# Antibody variants against type VI secretion amidase effector 2

The target is the bacterial type VI secretion amidase effector 2 protein.

Target sequence: MPYVYANAKALQDTEKVGNHHQCVELIQHYIRVGQASTWQQGAAVFGNKNIEVGTVIATFVNGRYPNHNSGNHAAFFLGQDTGGIWVMDQWKDDIAKPRVSKRYIRKLHNGSVRSDGTYIRMSNNAEAYFIVE

Starting antibody Fv, numbered sequentially along each chain: VH: EVQLVQSGAEVKKPGSSVKVSCKASGGNFGDSDISWVRQAPGQGLEWMGGIYPGDDDTNYAQKFQGRVTITADESTSTAYMELSSLRSEDTAVYYCARDEDDSSGDLLRSWGQGTLVTVSS VL: NFMLTQPHSVSESPGKTVTISCTRSSGSLGRNEVYWYQQRPGSAPTTVIYRKKSAHSGVPDRFSGSIDSSSNSASLTISGLKTEDEADYYCQSFDDANEVMVFGGGTKLTVL

Predicted complex (target, then binder):
Amino acid sequence: MPYVYANAKALQDTEKVGNHHQCVELIQHYIRVGQASTWQQGAAVFGNKNIEVGTVIATFVNGRYPNHNSGNHAAFFLGQDTGGIWVMDQWKDDIAKPRVSKRYIRKLHNGSVRSDGTYIRMSNNAEAYFIVE
Amino acid sequence: EVQLVQSGAEVKKPGSSVKVSCKASGGNFGDSDISWVRQAPGQGLEWMGGIYPGDDDTNYAQKFQGRVTITADESTSTAYMELSSLRSEDTAVYYCARDEDDSSGDLLRSWGQGTLVTVSS
Amino acid sequence: NFMLTQPHSVSESPGKTVTISCTRSSGSLGRNEVYWYQQRPGSAPTTVIYRKKSAHSGVPDRFSGSIDSSSNSASLTISGLKTEDEADYYCQSFDDANEVMVFGGGTKLTVL
């Protein structure tokens, strides 16, 4: 079942968490989701009108959240419009992301999905996100 | 850490073309956007366009559409900007700039040293 | 398309505080981040951020940024001004509709 952190909006401008300020560490700090390797790919986020604010979402490869160095991301869902999704997240880059903060991840205008069905720009592509179950 | 090294200054005649290179070291070249930004003497920064090298996905400012071509070669970690039909007002310093691959998308974190292109008869 | 408007120049004495504004002409600024760049004479731009920084950002604590949705503007605030802060400052945001980056016109900071 989906994981929901009801206070996700209140995280705006809080200090980043975890030893490495990784995106997954934010999720694991505030809600009991288990190890990211155990996460299952749920429903698509973009265009889905039935997602509760604070729902844990992530990018997936072949149904799994991979243990890769780049391209994967996890966040709390805050809302969406026809152009993209709002999330609450962090990552290690202290210049681009000095604090836990909300950001907008846009739907890519053209070619968000490659001809083989894989997503381009992954973590910066609204259509690449799925509910974590 | 990412470093961007650009090709040297060029002097061009009106109506010709220029191709500026931008070699990246560090980071994952295929998974980060490279932008081209120019600055005419005494003027501000002007975004020309960019490329996501992993799939050659390009985007151009409307002002330069049809005159600029941005390409990338993953095997050499090098991006290129070619501007055609040069005019005197194209005299500027041309910068390449790169975002970090990990989530931002819109930040020009690393900048090349700049390439002066002078267009004169 | 939108424009980002900055004052042409600002000046202030060493040790004082200055604020540089960046106002978006149409549409909502709060949808995308606003980034700031510093350019010293004869040099390429360098990145200077944003809304709030962590202790680990590498940017001096005296630089801070904010966004005010009600005025549709961003601000870069520099406290404890030093002569080395004298530079041109540019704000930048992304135009989702056209998928282009937009720079402000730039602000020349003079430290007197």

All structures and binding effects here are computed, and only experiments could confirm them.

## The base of CDR-H3

The first variant, VH R109N/VL S54N, has lower predicted affinity than the starting design. Originally, VH Arg109 forms a salt bridge with target Asp93 and rests against Ile95, while VL Ser54 touches target Pro98. Asparagine cannot supply that positive charge, but the variant has no reliably modelled pose, so the cause is uncertain.

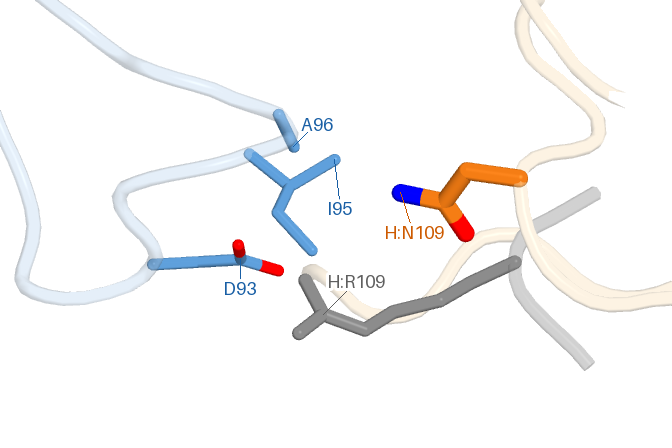
VH R109N near target Asp93, Ile95 and Ala96, with the old side chain gray, the new one orange and target residues blue. Dashes in these pictures mark polar contacts in a single prediction; the description keeps to bonds found in a majority of the models.

With VH R109Y/VL F94Y, predicted affinity is much lower. The arginine's charge is again removed, and VL Phe94, which lies against target Arg106, acquires a hydroxyl. Either could matter, and the pose is too uncertain to interpret. The starting design remains the current lead.

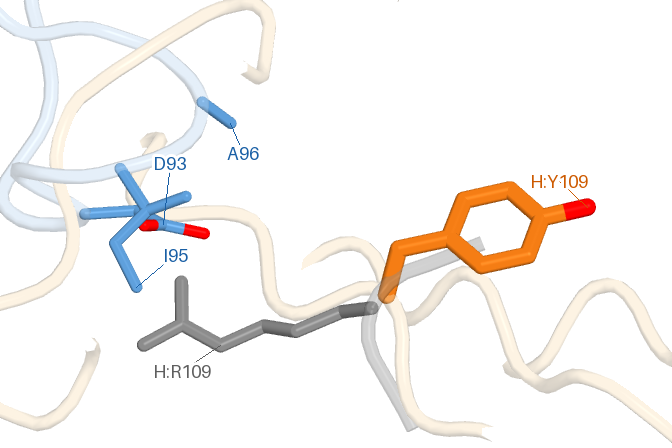
VH R109Y, laid onto the earlier pose, beside target Asp93, Ile95 and Ala96.

## The middle of CDR-H3 and CDR-L1

VH S104M/VL G30E gives much higher predicted affinity and becomes the current lead. VH Ser104 only grazes target Asn124, whereas methionine packs against Trp91, Arg103 and Asn124. VL position 30 stays at the edge of target Trp86, and VL Glu99 gains contact with target Arg106. Burying the long, nonpolar methionine is a plausible explanation, though the changes are not tested separately.

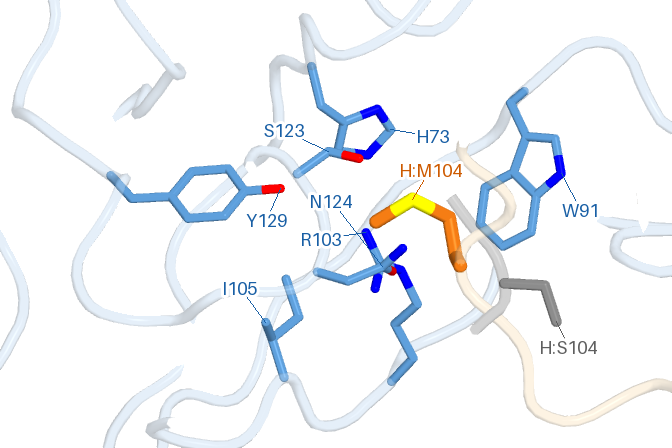
VH S104M among target residues including Trp91, Arg103 and Asn124.

Predicted affinity is lower for VL E30D/Y35F. Either acid at VL position 30 only brushes target Trp86, and neither ring at VL position 35 makes a lasting target contact. VL Glu99 loses its packing against target Arg106, but the changed residues' own contacts do not explain the decline.

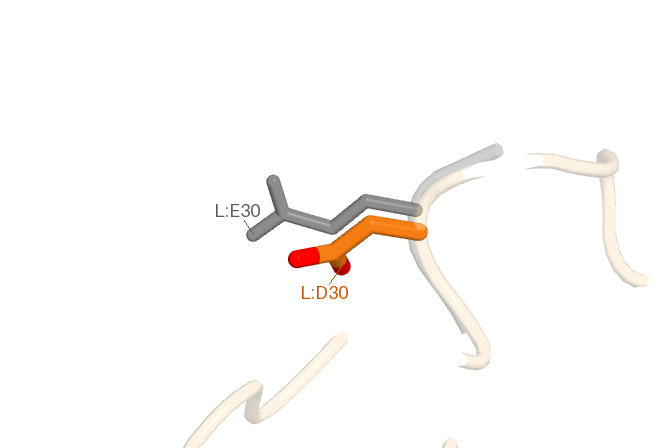
VL E30D, with no target residue near enough to draw.

VH M104Y/G105T has higher predicted affinity, and both changes are carried forward. VH Tyr104 packs against target His73, Trp91, Arg103 and Ser123. It also hydrogen bonds to the backbone of target Asn72 and, through its own backbone, to Arg103. VH Thr105 reaches target Trp91, where glycine made no stable contact. Together these gains appear to outweigh the lost contacts with target Gly71, Ala96 and Pro98, perhaps because a ring with a polar tip suits this partly aromatic, partly polar site.

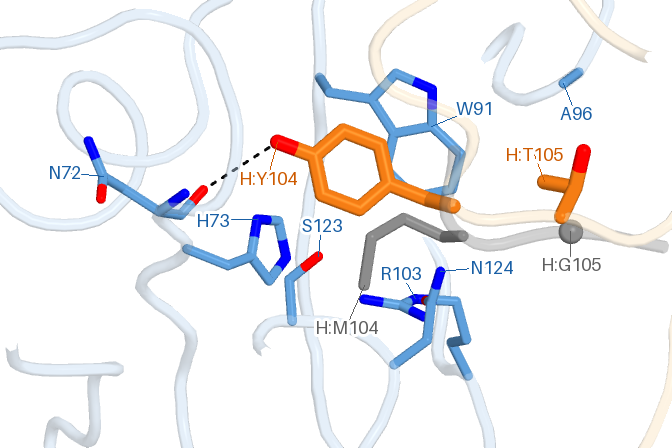
VH M104Y/G105T with target residues including Asn72, His73, Trp91 and Arg103.

## Charged residues in VH and CDR-L1

For VH R109N alone, predicted affinity is much lower. The salt bridge to target Asp93 disappears, and the shorter, neutral asparagine finds no steady partner. The binder shifts, losing contacts with target Ser70 and the Arg121 backbone. This single change shows that VH Arg109 matters in the model, probably because its salt bridge helps position the binder.

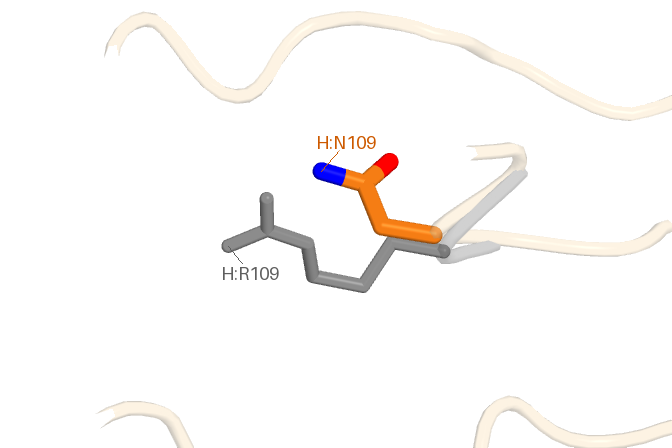
VH R109N, with the old binder laid onto the new pose and no target residue close enough to draw.

VH D33P also leaves predicted affinity much lower. In CDR-H1, a salt bridge to target Arg121 gives way to simple packing, and the binder adopts a different pose. Charge need not be the cause, since proline also restricts the backbone and removes its amide hydrogen, which may disturb the loop.

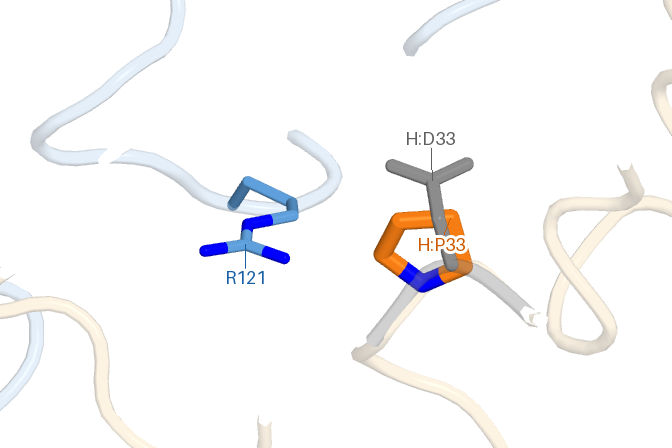
VH D33P beside target Arg121, with the old binder laid onto the new pose.

Predicted affinity is higher with VL R31H, which joins the current lead. Histidine keeps the packing against target Trp86 and Tyr104 but gives up arginine's salt bridge to Asp81. Elsewhere, VL Glu99 gains packing against target Arg106. A compact ring may fit this aromatic patch better than a long, flexible side chain, enough to offset a lost charge pair.

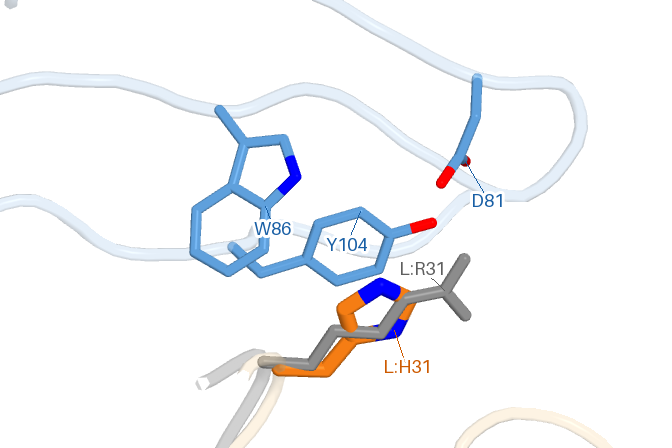
VL R31H with target Asp81, Trp86 and Tyr104.

## CDR-L3 and the edge of CDR-H1

VL D96Y has much lower predicted affinity. VL Asp96 lies against target Arg106, where a small acid is a natural neighbour. Tyrosine may be too bulky, or the charge may be missed, but without a dependable pose neither idea can be checked.

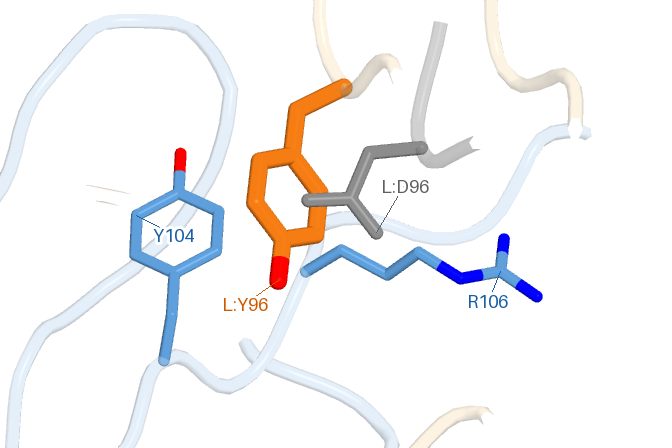
VL D96Y near target Tyr104 and Arg106.

VH D31Y/VL E99W leaves predicted affinity about the same and is not kept. VH position 31 loses its hydrogen bond to target Ser70. VL Glu99 has a salt bridge to target Arg106 and hydrogen bonds to His109, whereas tryptophan simply packs against both and against Leu108. New hydrogen bonds also form from VH Asp57 and Thr58 to target Asn110, so gains and losses may cancel.

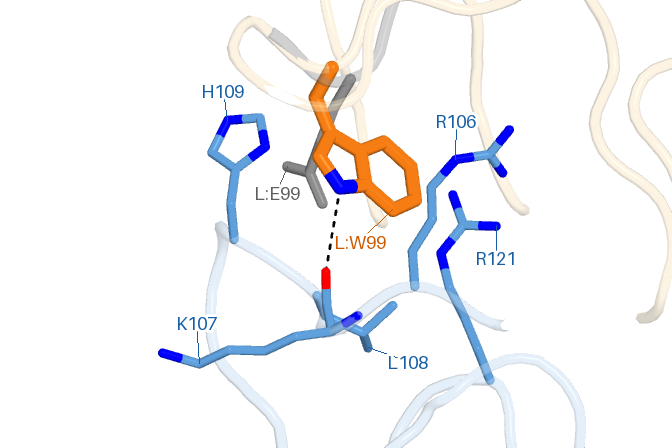
VL E99W with target residues including Arg106, Leu108 and His109.

## CDR-H3 and CDR-H2

With VH R109F/VL Y35P, predicted affinity is much lower. Phenylalanine touches target Ile95 but cannot form the salt bridge to Asp93. The pose shifts, and contacts with target Ser70, Trp91 and Asn124 are lost while others form. VL position 35 still has no stable target contact, although proline there could add a structural cost.

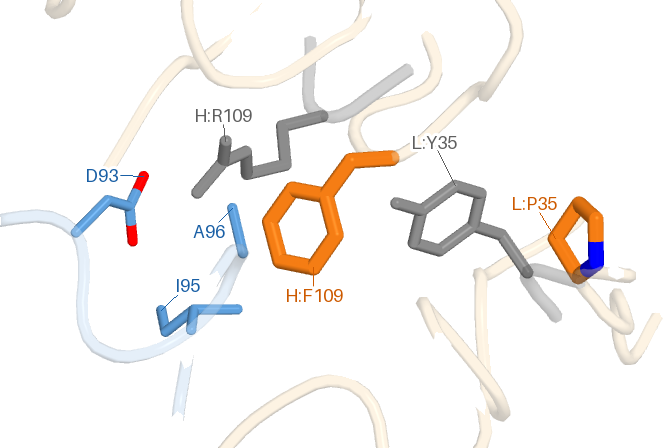
VH R109F/VL Y35P, shown with target Asp93, Ile95 and Ala96.

Much lower predicted affinity also follows VH Y52K/D55E. VH Tyr52 lies against target Arg121, and lysine puts a positive charge beside that arginine. VH Glu55 preserves the salt bridge to target Arg114 and the hydrogen bond to the Arg121 backbone, though its packing moves from Ile120 to Arg121. Repulsion is a likely contributor, as is the loss of the salt bridge between VL Glu99 and target Arg106.

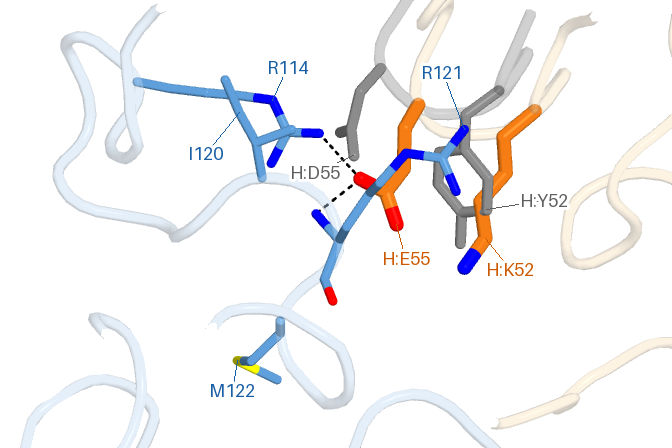
VH Y52K/D55E near target Arg114, Ile120 and Arg121.

VH Y104A/R109A makes predicted affinity much lower. VH Ala104 still touches target Arg103 and makes backbone hydrogen bonds, but it lacks the ring's contacts with His73, Trp91 and Ser123. VH Ala109 loses target Asp93, and the binder shifts. Because replacing VH Arg109 is costly by itself, the tyrosine's share cannot be separated out.

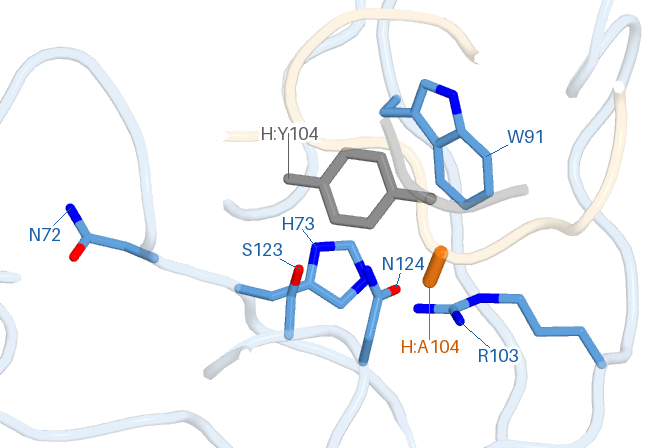
VH Y104A among target residues including His73, Trp91, Arg103 and Ser123.

For VH D55S/L107Y, predicted affinity is lower. Serine still touches target Ile120 but loses the Arg114 salt bridge and the hydrogen bond to the Arg121 backbone. VH Tyr107 packs against target Ile95 and Ala96, which leucine only skims, and hydrogen bonds to Asp93. These gains seem too small to cover the losses, which include contacts with target Ser70 and Asn124.

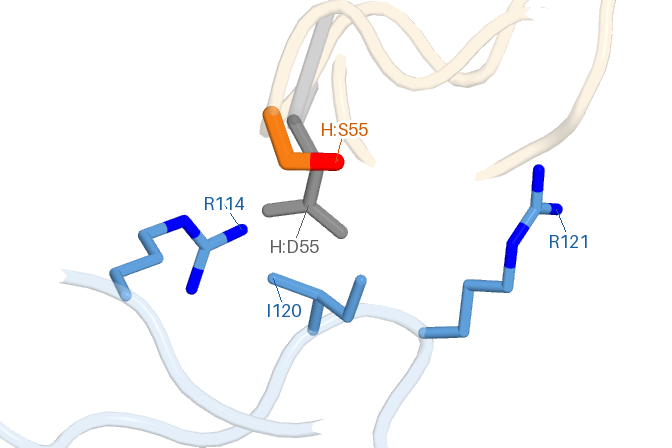
VH D55S beside target Arg114, Ile120 and Arg121.

## Target loops around His109, Ser70 and Arg121

Predicted affinity is essentially unchanged by VL A97Y, so the current lead stands. This residue hydrogen bonds to target His109 through its own backbone, which either amino acid can do. The added ring finds no new contact.

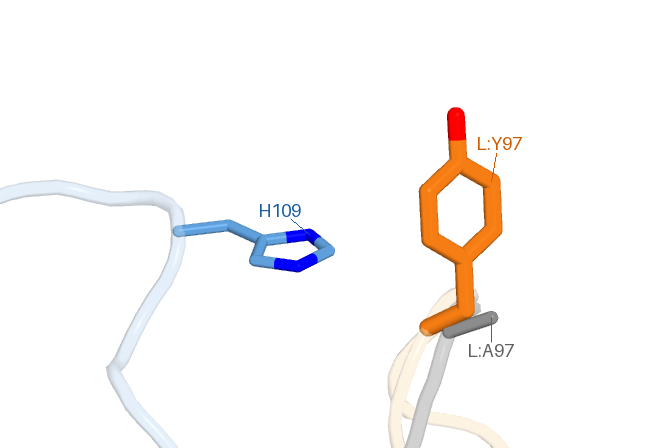
VL A97Y next to target His109.

VH D102Q/VL K52Q likewise has similar predicted affinity and is not retained. VH Gln102 stays against target Ser70 and adds a hydrogen bond to the Asn69 backbone, while VL position 52 loses a marginal contact with target Pro98. An extra hydrogen bond may be worth little if it merely replaces one to water.

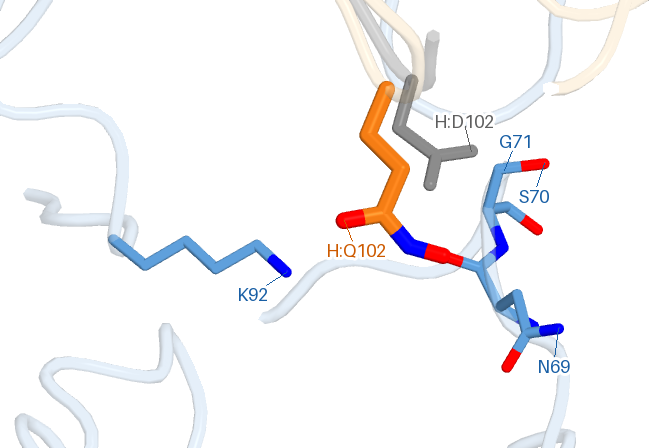
VH D102Q with target Asn69, Ser70, Gly71 and Lys92.

With VH D33I/VL E99D, predicted affinity stays about level, and the current lead is unchanged. Isoleucine packs against target Arg121 in place of the salt bridge, and the shorter VL Asp99 keeps only packing against target His109. The pose is different, which complicates comparison. Still, the result suggests that the penalty for VH D33P owes more to proline than to lost charge.

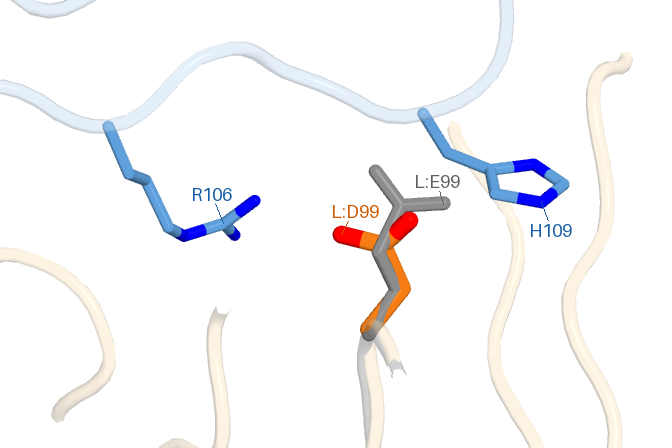
VL E99D near target Arg106 and His109, with the old binder laid onto the new pose.

## The whole interface

The best design carries VH S104Y/G105T and VL G30E/R31H. Its predicted affinity is much higher than that of the starting design, and its interface is modelled with confidence.

Its sequence: VH: EVQLVQSGAEVKKPGSSVKVSCKASGGNFGDSDISWVRQAPGQGLEWMGGIYPGDDDTNYAQKFQGRVTITADESTSTAYMELSSLRSEDTAVYYCARDEDDSYTDLLRSWGQGTLVTVSS VL: NFMLTQPHSVSESPGKTVTISCTRSSGSLEHNEVYWYQQRPGSAPTTVIYRKKSAHSGVPDRFSGSIDSSSNSASLTISGLKTEDEADYYCQSFDDANEVMVFGGGTKLTVL

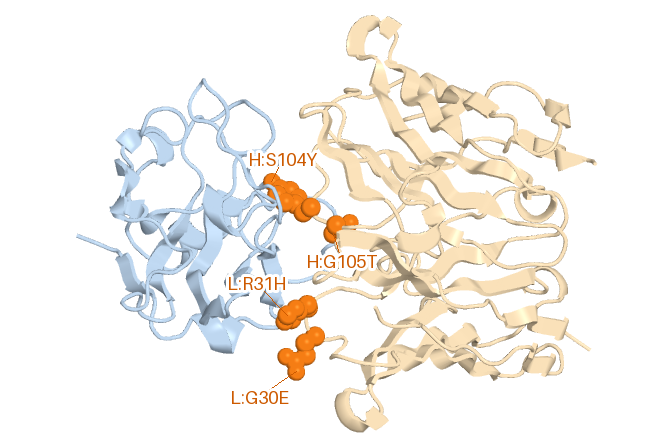
The whole final complex, with the target pale blue, the binder pale orange and side chains that differ from the start as orange spheres.

The predictions favor a large side chain at VH 104 against target His73, Trp91 and Arg103, with tyrosine beside VH Thr105 the best combination tried. They also favor arginine at VH 109 opposite target Asp93, since every variant replacing it fares worse. Around target Arg114 and Arg121, the preferred pair is the aromatic VH Tyr52 and the acidic VH Asp55. In VL, they favor histidine at 31 against target Trp86 and Tyr104, and aspartate over tyrosine at 96 beside target Arg106.

VH 31 and 102 and VL 52, 97 and 99 appear more tolerant, mostly on the evidence of paired changes. The predictions argue against proline at VH 33, a positive charge facing target Arg121, a bulky ring at VL 96 and giving up the arginine at VH 109.